Reading a minibinder interface on an MPN domain protein

The starting design is a 69-residue helical minibinder set against an MPN domain-containing protein from Comamonadaceae.

Target: MSLFSQDLPAPALYVQDSEGVYRPATGDELLKAAQEHLARQIVGRAMFDSPMAVRDYLRCRHATRGYEVFGVLLLDSQNRLIEAVDMFRGTLSQTSVYPREVVRLAMNANAAALIAYHNHPSGASTPSRADESLTSTLKAALAMMDVRLLDHFIITAEKVTSMAELGLV

Starting binder: FEELLEELLDFVFENRDDPDEEARRARRELVKIFRILIRAKRRKGYAAFKSSPYYRRFLSLMREYRRKQ

In silico complex, binder last:
Amino acid sequence: MSLFSQDLPAPALYVQDSEGVYRPATGDELLKAAQEHLARQIVGRAMFDSPMAVRDYLRCRHATRGYEVFGVLLLDSQNRLIEAVDMFRGTLSQTSVYPREVVRLAMNANAAALIAYHNHPSGASTPSRADESLTSTLKAALAMMDVRLLDHFIITAEKVTSMAELGLV
Amino acid sequence: FEELLEELLDFVFENRDDPDEEARRARRELVKIFRILIRAKRRKGYAAFKSSPYYRRFLSLMREYRRKQ
């Protein structure tokens, strides 16, 4: 998408090099700084206290990727964020996302619950049938170890779609 | 420690379709014990994990269930 690129103003932010000279920040530097800022706001916080901060972090981190990434938000027994982990890359399916590895990660972190996420590079915010099947499989696998799957987020540049709000978790 | 988790995962995934209530109880107990062990490891390190009576209980329960299979 380049509708706005020709006449967009230069970034308002500058970075200082090792010699003390300022230059305009690149788009990637701006994105990285925003990701770090948002991450600091969500670590250790209950998911229900700042749900938009977590969603903003995920959009900022994943919405513009040209490939699919599947990951999880690991939560403690009070639903506080322990960690966000990107786990799998590439076309996501039951054969490319391994429920056993998701369960392993959750148990290593002593997580009580998790929220799955992945991005759609196409920009389509509607969960696919493959997304529904994967979510069901993960929920069943996690339940065997007493880990609750609370939600599955579909991330696009426009928004984060909650599969739980759609009745699909 | 990673070896213990692998055995737990093998047990759980190999027996996921077992309708036996005793197997389900064993699974739940193993998960509880494992969570106790991981907390001990995080607070007091690997030596505390291996010396815990819960470590021996975990191994005993795994061995007992396997014999019933």
């Amino acid at each position: 998408m380049s509708l706005f690129s020709q006449d967009l103003p230069a970034p308002a932010l500058y970075v200082q090099d090792s010699e003390g000279v300022y230059r305009p920040a690149t788009g990637d530097e701006l994105l990285k700084a925003a990701q770090e800022h948002l991450a600091r706001q969500i670590v250790g916080r209950a998911m229900f206290d700042s749900p938009m901060a977590v969603r903003d972090y995920l959009r900022c981190r994943h919405a513009t990727r040209g490939y699919e990434v599947f990951g999880v938000l690991l939560l403690d027994s009070q639903n506080r964020l322990i960690e966000a982990v990107d786990m799998f890359r590439g076309t996501l399916s039951q054969t490319s996302v391994y429920p056993r590895e998701v369960v392993r990660l959750a148990m290593n972190a002593n997580a009580a619950a998790l929220i799955a996420y992945h991005n759609h590079p196409s920009g389509a915010s509607t969960p696919s049938r493959a997304d529904e099947s994967l979510t069901s499989t993960l929920k069943a696998a996690l339940a065997m170890m007493d880990v609750r799957l609370l939600d599955h987020f579909i991330i696009t540049a426009e928004k984060v779609t909650s599969m739980a709000e759609l009745g699909l978790v | 420690f990673e070896e213990l988790l692998e055995e737990l995962l093998d047990f759980v995934f190999e027996n996921r379709d077992d309708p036996d209530e005793e197997a389900r109880r064993a699974r739940r107990e193993l998960v509880k014990i494992f969570r106790i062990l991981i907390r001990a490891k995080r607070r007091k390190g690997y030596a505390a994990f291996k010396s815990s009576p819960y470590y021996r209980r975990f191994l005993s329960l795994m061995r007992e269930y396997r014999r019933k299979q």

The binder's first helix lays L5, L8, L9, V12 and F13 over a target patch formed by R100, V103, R104, M107, A141, M144 and M145, while its E6 and D10 form salt bridges with the arginines. Its second helix reaches target M145 and the stretch from M107 to A111. Residues numbered above 69 always belong to the target. All structures and binding outcomes here are computed predictions, not measurements. Each mutant is built on the running best and compared with it.

Q: Binder R16 touches target M144, I38 touches N108 and N110, and R42 hydrogen-bonds to the N108 backbone. Do R16->N, I38->V and R42->S improve the predicted fit?

A: No, predicted binding worsens. N16 keeps M144, but V38 retains only N110 and S42 has no steady partner. The shorter side chains probably reach this edge of the site less well.

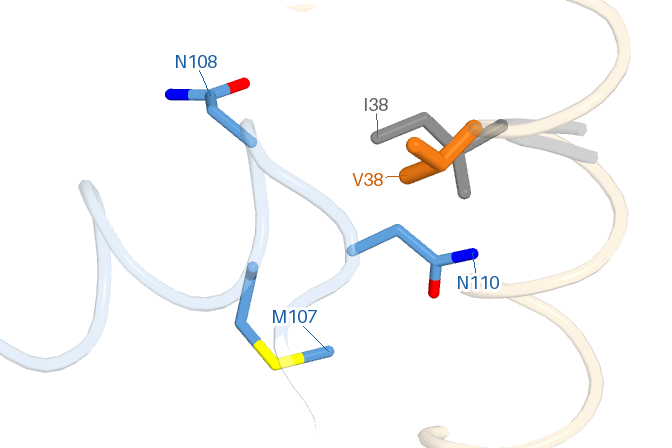
I38->V near target M107, N108 and N110, with the old side chain gray, the new one orange and target residues blue. Only one of the repeated predictions is pictured each time, with dashes for its possible hydrogen bonds; the text goes by what most predictions agree on, which may be fewer bonds.

Q: Binder L5 rests on target R104 and M107, and D10 pairs with R100. Can a mutant with L5->V and D10->M out-bind the running best?

A: No, it is predicted to fall short. V5 only grazes R104 and N108, and M10 only grazes R100. Lost packing and a lost charge pair could both contribute.

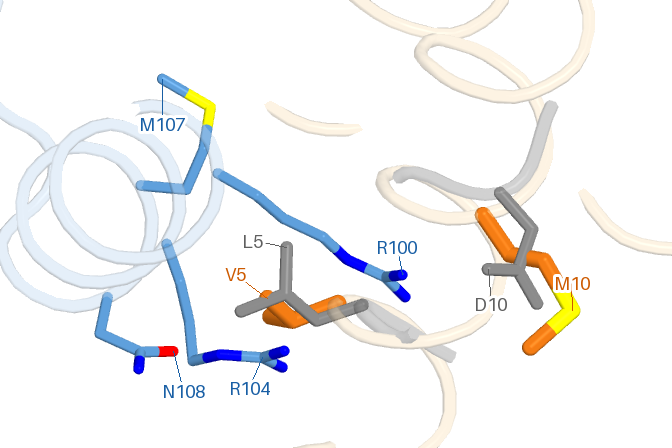
L5->V and D10->M near target R100, R104, M107 and N108.

Q: Binder E6 forms salt bridges with target R100 and R104, and L9 lies against V103 and R104. Weaker or stronger: the binder with E6->I and L9->N?

A: Weaker, in the prediction. I6 hardly reaches R104, and N9 trades its packing for a hydrogen bond to the R100 backbone. Binder E2 picks up R104, apparently too little compensation.

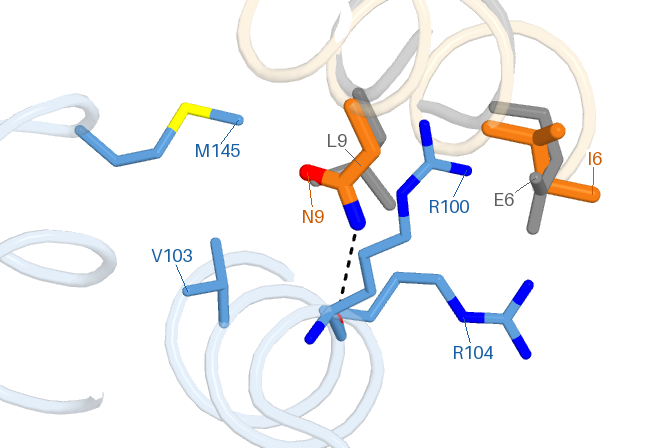
L9->N and E6->I near target R100, V103, R104 and M145.

Q: Binder E6 pairs with both target arginines, F13 covers R100, V103, A141 and M144, and R28 has no steady contact. Do E6->Q, F13->Y and R28->N make the binder stick better?

A: No, they make predicted binding worse. Q6 keeps a hydrogen bond to R104 but has no charge, and Y13 merely brushes R100. Tyrosine's hydroxyl may suit this largely nonpolar spot poorly.

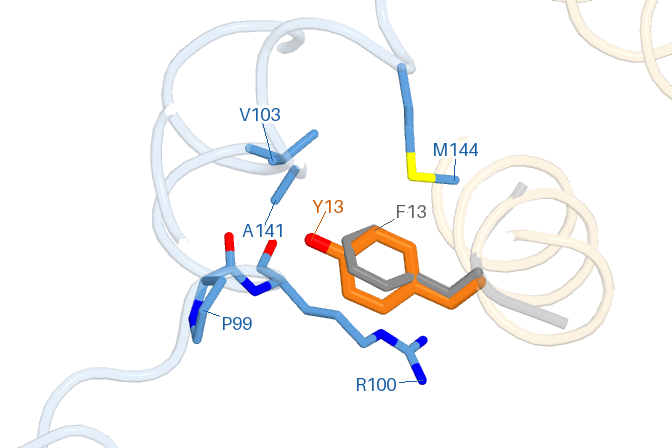
F13->Y near target P99, R100, V103, A141 and M144.

Q: Binder D10 pairs with target R100, F34 and R35 lean on M107, and R35 also hydrogen-bonds to N110 and the A111 backbone. Do D10->R, F34->W and R35->L hurt binding?

A: Yes, predicted binding suffers badly, and no reliable pose emerges. Arginine would face a like charge, tryptophan needs more room and leucine's side chain cannot hydrogen-bond, but these explanations remain guesses.

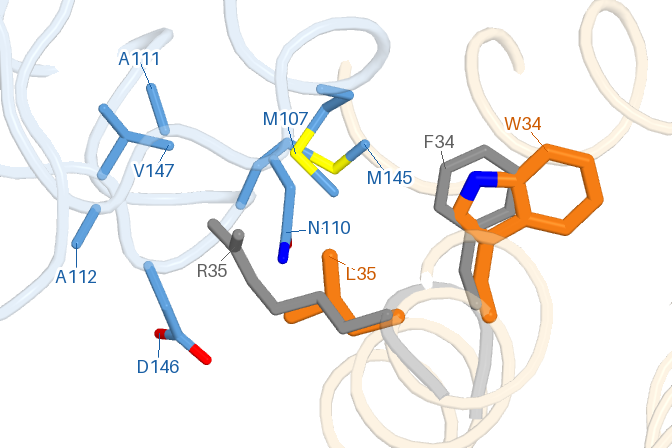
R35->L and F34->W laid onto the earlier pose, near target M107, N110 and M145.

Q: Binder L8 sits on target M145, and L9 on V103 and R104. True or false: L8->V and L9->E would cost some binding.

A: True, the predicted loss is large, and the binder cannot be placed with confidence. Despite the nearby arginines, glutamate may be costly to bury beside V103, and valine offers M145 less surface.

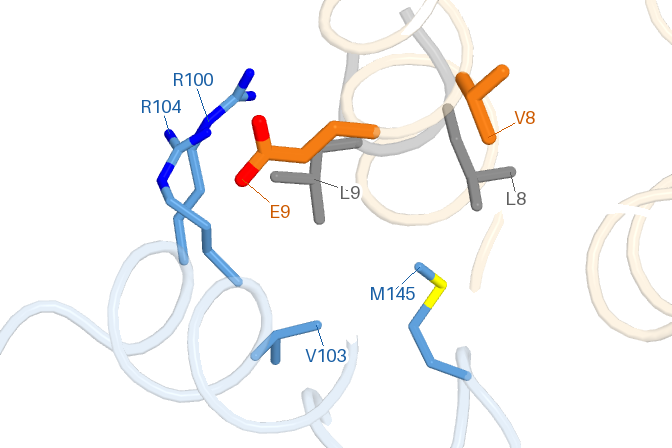
L9->E and L8->V laid onto the earlier pose, near target R100, V103, R104 and M145.

Q: Binder L9 touches target V103 and R104, while F13 spans R100, V103, A141 and M144. Do L9->I and F13->P improve complementarity?

A: No, computed binding worsens. I9 lies against R100 and R104, but P13 makes no steady contact, and binder V12 and R16 leave M144. Proline removes the ring and probably disturbs the helix.

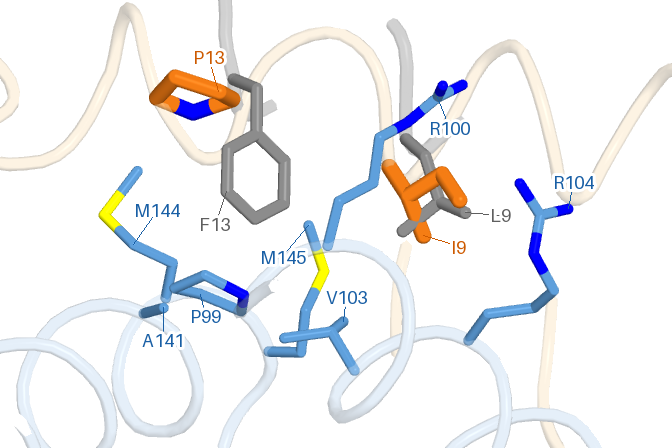
L9->I and F13->P near target R100, V103, R104, A141 and M144.

Q: Binder F1 brushes target N108, and F13 covers the patch around V103. Can the mutant with F1->L and F13->L beat the running best?

A: No, it is predicted to tie, so the starting design stays. L1 has no steady partner and L13 keeps only R100, while binder L9 gains M145. The ring at 13 seems dispensable here, although contacts alone do not explain why so little is lost.

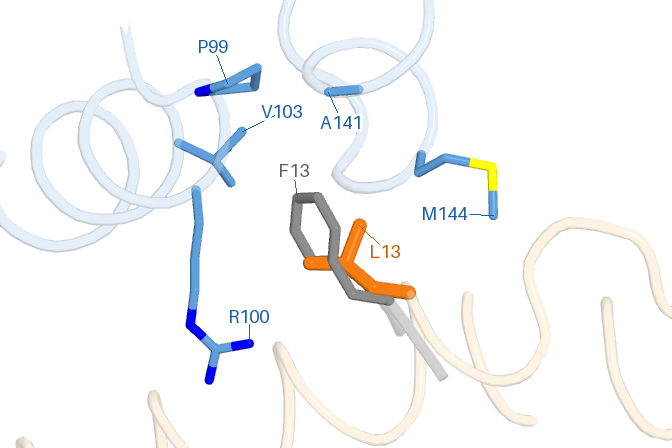
F13->L near target P99, R100, V103, A141 and M144.

Q: Binder E6 pairs with the target arginines, L9 touches V103 and R104, and V12 touches M144 and M145. Weaker or stronger with E6->D, L9->K and V12->I?

A: Much weaker by prediction, with no trustworthy pose. The other replacements are conservative, so suspicion falls on lysine, which would bring positive charge between V103 and R104.

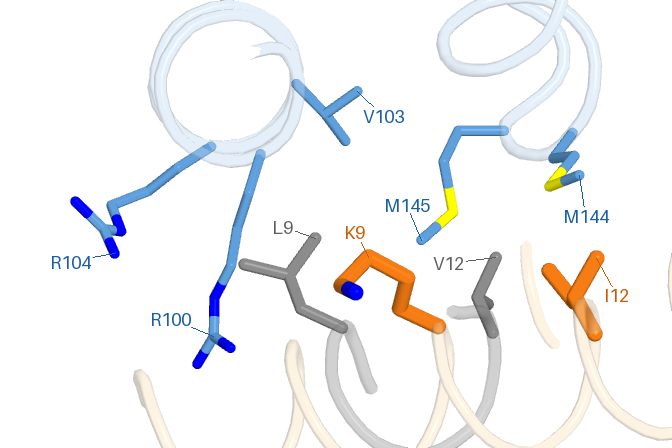
L9->K and V12->I near target R100, V103, R104, M144 and M145.

Q: Binder L5 lies on target R104 and M107, and E6 pairs with R100 and R104. Would L5->R and E6->Q help the binder stick?

A: No, predicted binding becomes far worse. R5 keeps the packing and hydrogen-bonds to N108, but it sits close to the positive R104 just as Q6 gives up the negative charge. Repulsion plausibly outweighs the added contact.

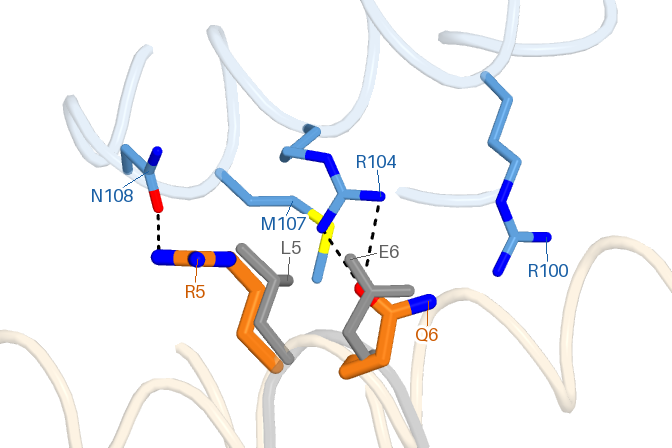
L5->R and E6->Q near target R100, R104, M107 and N108.

Q: Binder L5 and L9 cover target V103, R104 and M107 between them, and R35 contacts M107, N110 and A111. Do L5->T, L9->N and R35->L hurt?

A: Yes, the predicted damage is severe and the pose is uncertain. The first helix loses nonpolar surface while the second loses hydrogen-bond donors, which may leave neither well anchored.

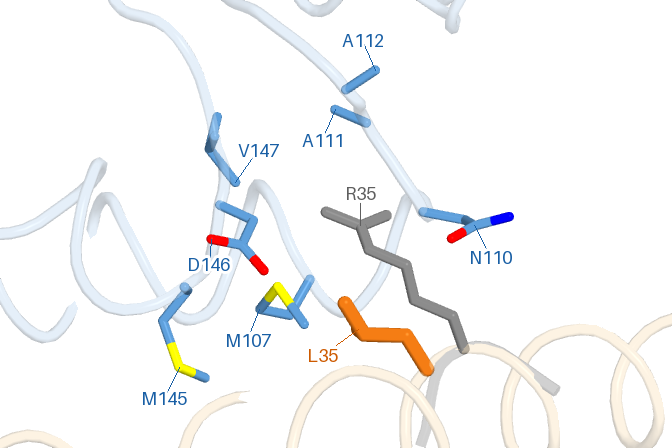
R35->L laid onto the earlier pose, near target M107, N110 and A111.

Q: Binder L9 meets target V103 and R104, and R16 meets M144. True or false: L9->H and R16->H would cost binding.

A: True, much predicted binding is lost, and no dependable pose is found. Every polar residue tried at 9 has come in a weaker mutant, suggesting a need for nonpolar packing, though none was tried alone.

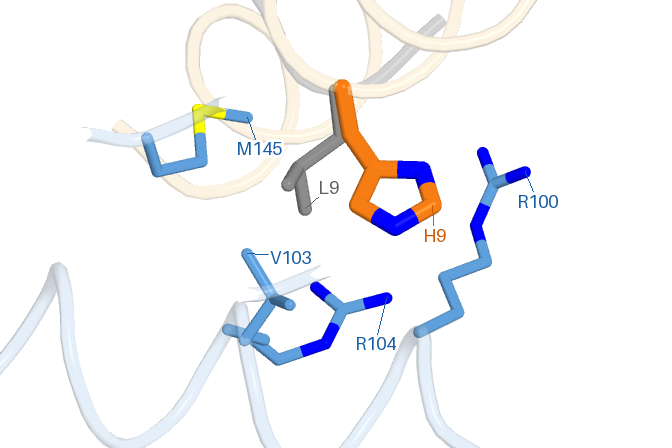
L9->H near target R100, V103, R104 and M145.

Q: Binder F13 covers target R100, V103, A141 and M144, while R28 has no steady partner. Do F13->M and R28->S improve the fit?

A: No, predicted binding worsens. M13 only skims R100, and S28 skims D146. Since leucine was tolerated at 13, nonpolar character alone seems insufficient, and shape may matter too.

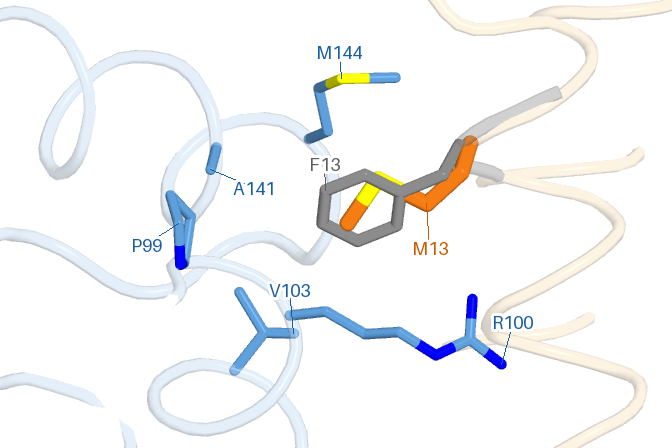
F13->M near target P99, R100, V103, A141 and M144.

Q: Binder I38 touches target N108 and N110, while Y65, on the fourth helix, has no steady target contact. Can I38->L with Y65->M out-bind the running best?

A: Yes, it is predicted to, and both replacements are carried forward. L38 touches only N110, and M65 stays off the target, so contacts do not explain the gain. Leucine's greater liking for helices might contribute.

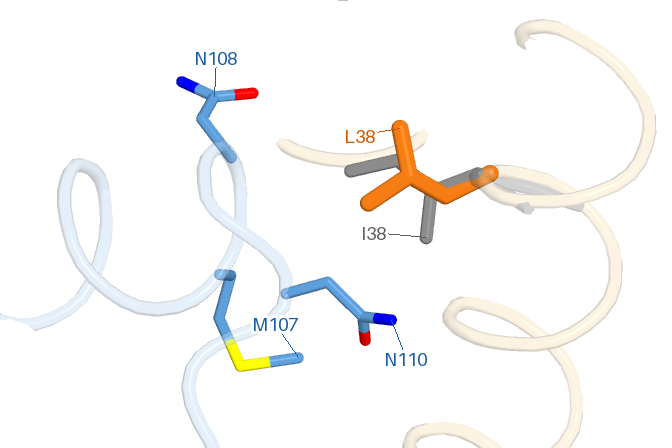
I38->L near target M107, N108 and N110.

Q: Binder L8 touches target M145, R35 contacts M107, N110 and A111, and L38 touches N110. Weaker or stronger with L8->F, R35->N and L38->Q?

A: Stronger in the prediction, and all three join the running best. F8 stays on M145. N35 hydrogen-bonds to the M144 backbone and lies against M145 and D146, while Q38 rests on M107 and hydrogen-bonds to its backbone. Binder F34 gains M145, although V12 loses it. The second helix appears to reseat, its amides probably serving exposed backbone groups near the ends of target helices.

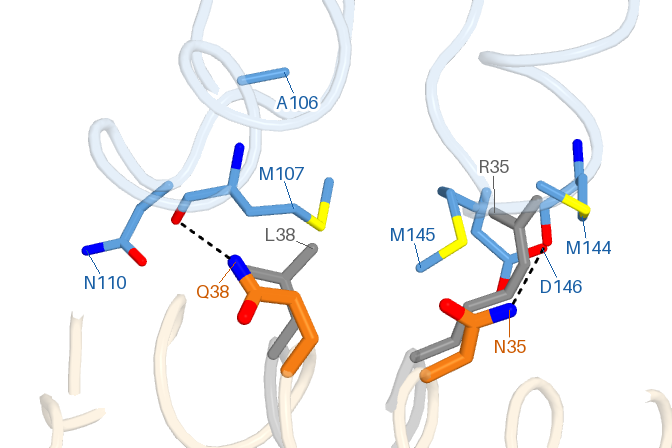
R35->N and L38->Q, with the old binder laid onto the new pose, near target M107, N110, M144, M145 and D146.

Q: Binder E6 pairs with target R100 and R104, and K41 now hydrogen-bonds to N110 and the M107 backbone. Do E6->M and K41->Y make the binder stick better?

A: No, predicted binding is far worse, and the placement becomes unreliable. Removing charged partners from both helices at once is a plausible cause.

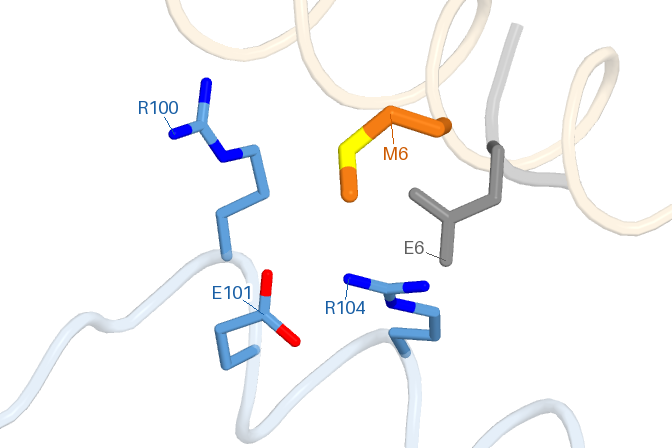
E6->M near target R100, E101 and R104.

Q: Binder F8 rests on target M145, while R43 and K50 have no steady target contact. Do F8->L, R43->E and K50->R hurt binding?

A: Yes, predicted binding drops sharply. L8 still touches M145, but binder F34 leaves it and N35 loses its backbone hydrogen bond. The ring may support the new seating, though E43 could also matter by adding negative charge to the helix that passes target D146.

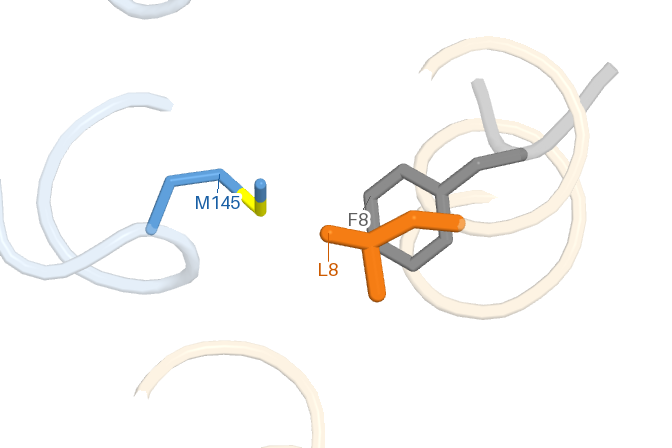
F8->L beside target M145.

Q: Binder N35 and Q38 hydrogen-bond to the backbones of target M144 and M107, and D17 has no steady contact. True or false: D17->G, N35->R and Q38->L would cost binding.

A: True, the predicted cost is large. R35 scarcely touches M145 and D146, and L38 keeps M107 without the hydrogen bond. F8 apparently cannot sustain the gain by itself, although glycine may also loosen the loop.

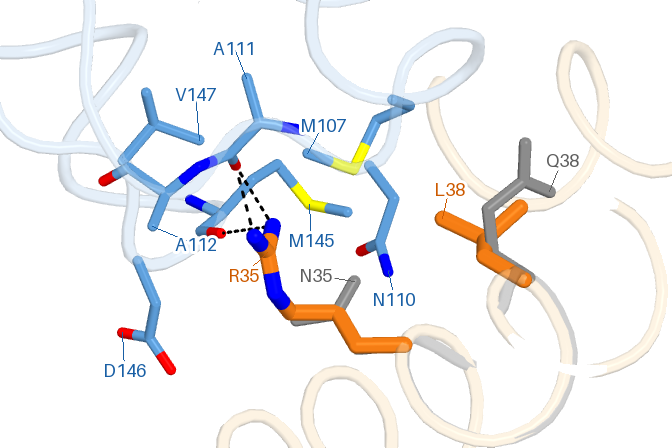
N35->R and Q38->L, with the old binder laid onto the new pose, near target M107, N110, M145 and D146.

Q: Binder F1 touches target N108, L9 touches R100 and R104, and V31 touches M144. Do F1->W, L9->M and V31->I improve complementarity?

A: No, predicted binding is about unchanged, and none is kept. W1 reaches M107 and hydrogen-bonds to N108, M9 adds V103, and I31 keeps M144. Binder L5 loses R104 and F13 loses P99, so gains and losses may cancel.

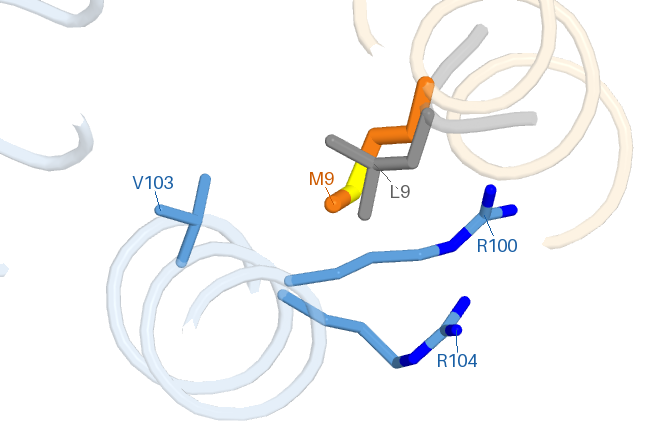
L9->M near target R100, V103 and R104.

The overall best carries L8->F, R35->N, I38->Q and Y65->M relative to the start. It is predicted to bind far better, with a confidently modelled interface.

Final binder: FEELLEEFLDFVFENRDDPDEEARRARRELVKIFNILQRAKRRKGYAAFKSSPYYRRFLSLMREMRRKQ

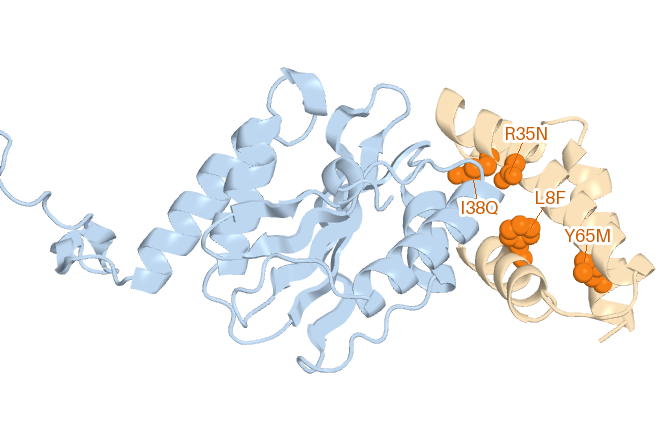
The whole final complex, target pale blue and binder pale orange, with side chains that differ from the start as orange spheres.

Because replacements always came in groups, what this target wants is an inference from patterns. On the binder's first helix, the predictions favor leucine at 5, leucine or methionine at 9, and phenylalanine or leucine at 13, covering target V103, M107 and the arginine stems. They favor acids at 6 and 10 facing target R100 and R104, and phenylalanine at 8 on M145, with V12, V31 and F34 completing the cover over the methionines.

On the second helix, they favor asparagine at 35 and glutamine at 38, together with F8, to reach the backbones of target M144 and M107. In that pose, binder R39 pairs with target D146, and K41 and R42 hydrogen-bond around N110 and A111. The predictions argue against positive charge beside the target arginines, polar residues at 9, tyrosine, methionine or proline at 13, and giving up the salt bridges or backbone hydrogen bonds.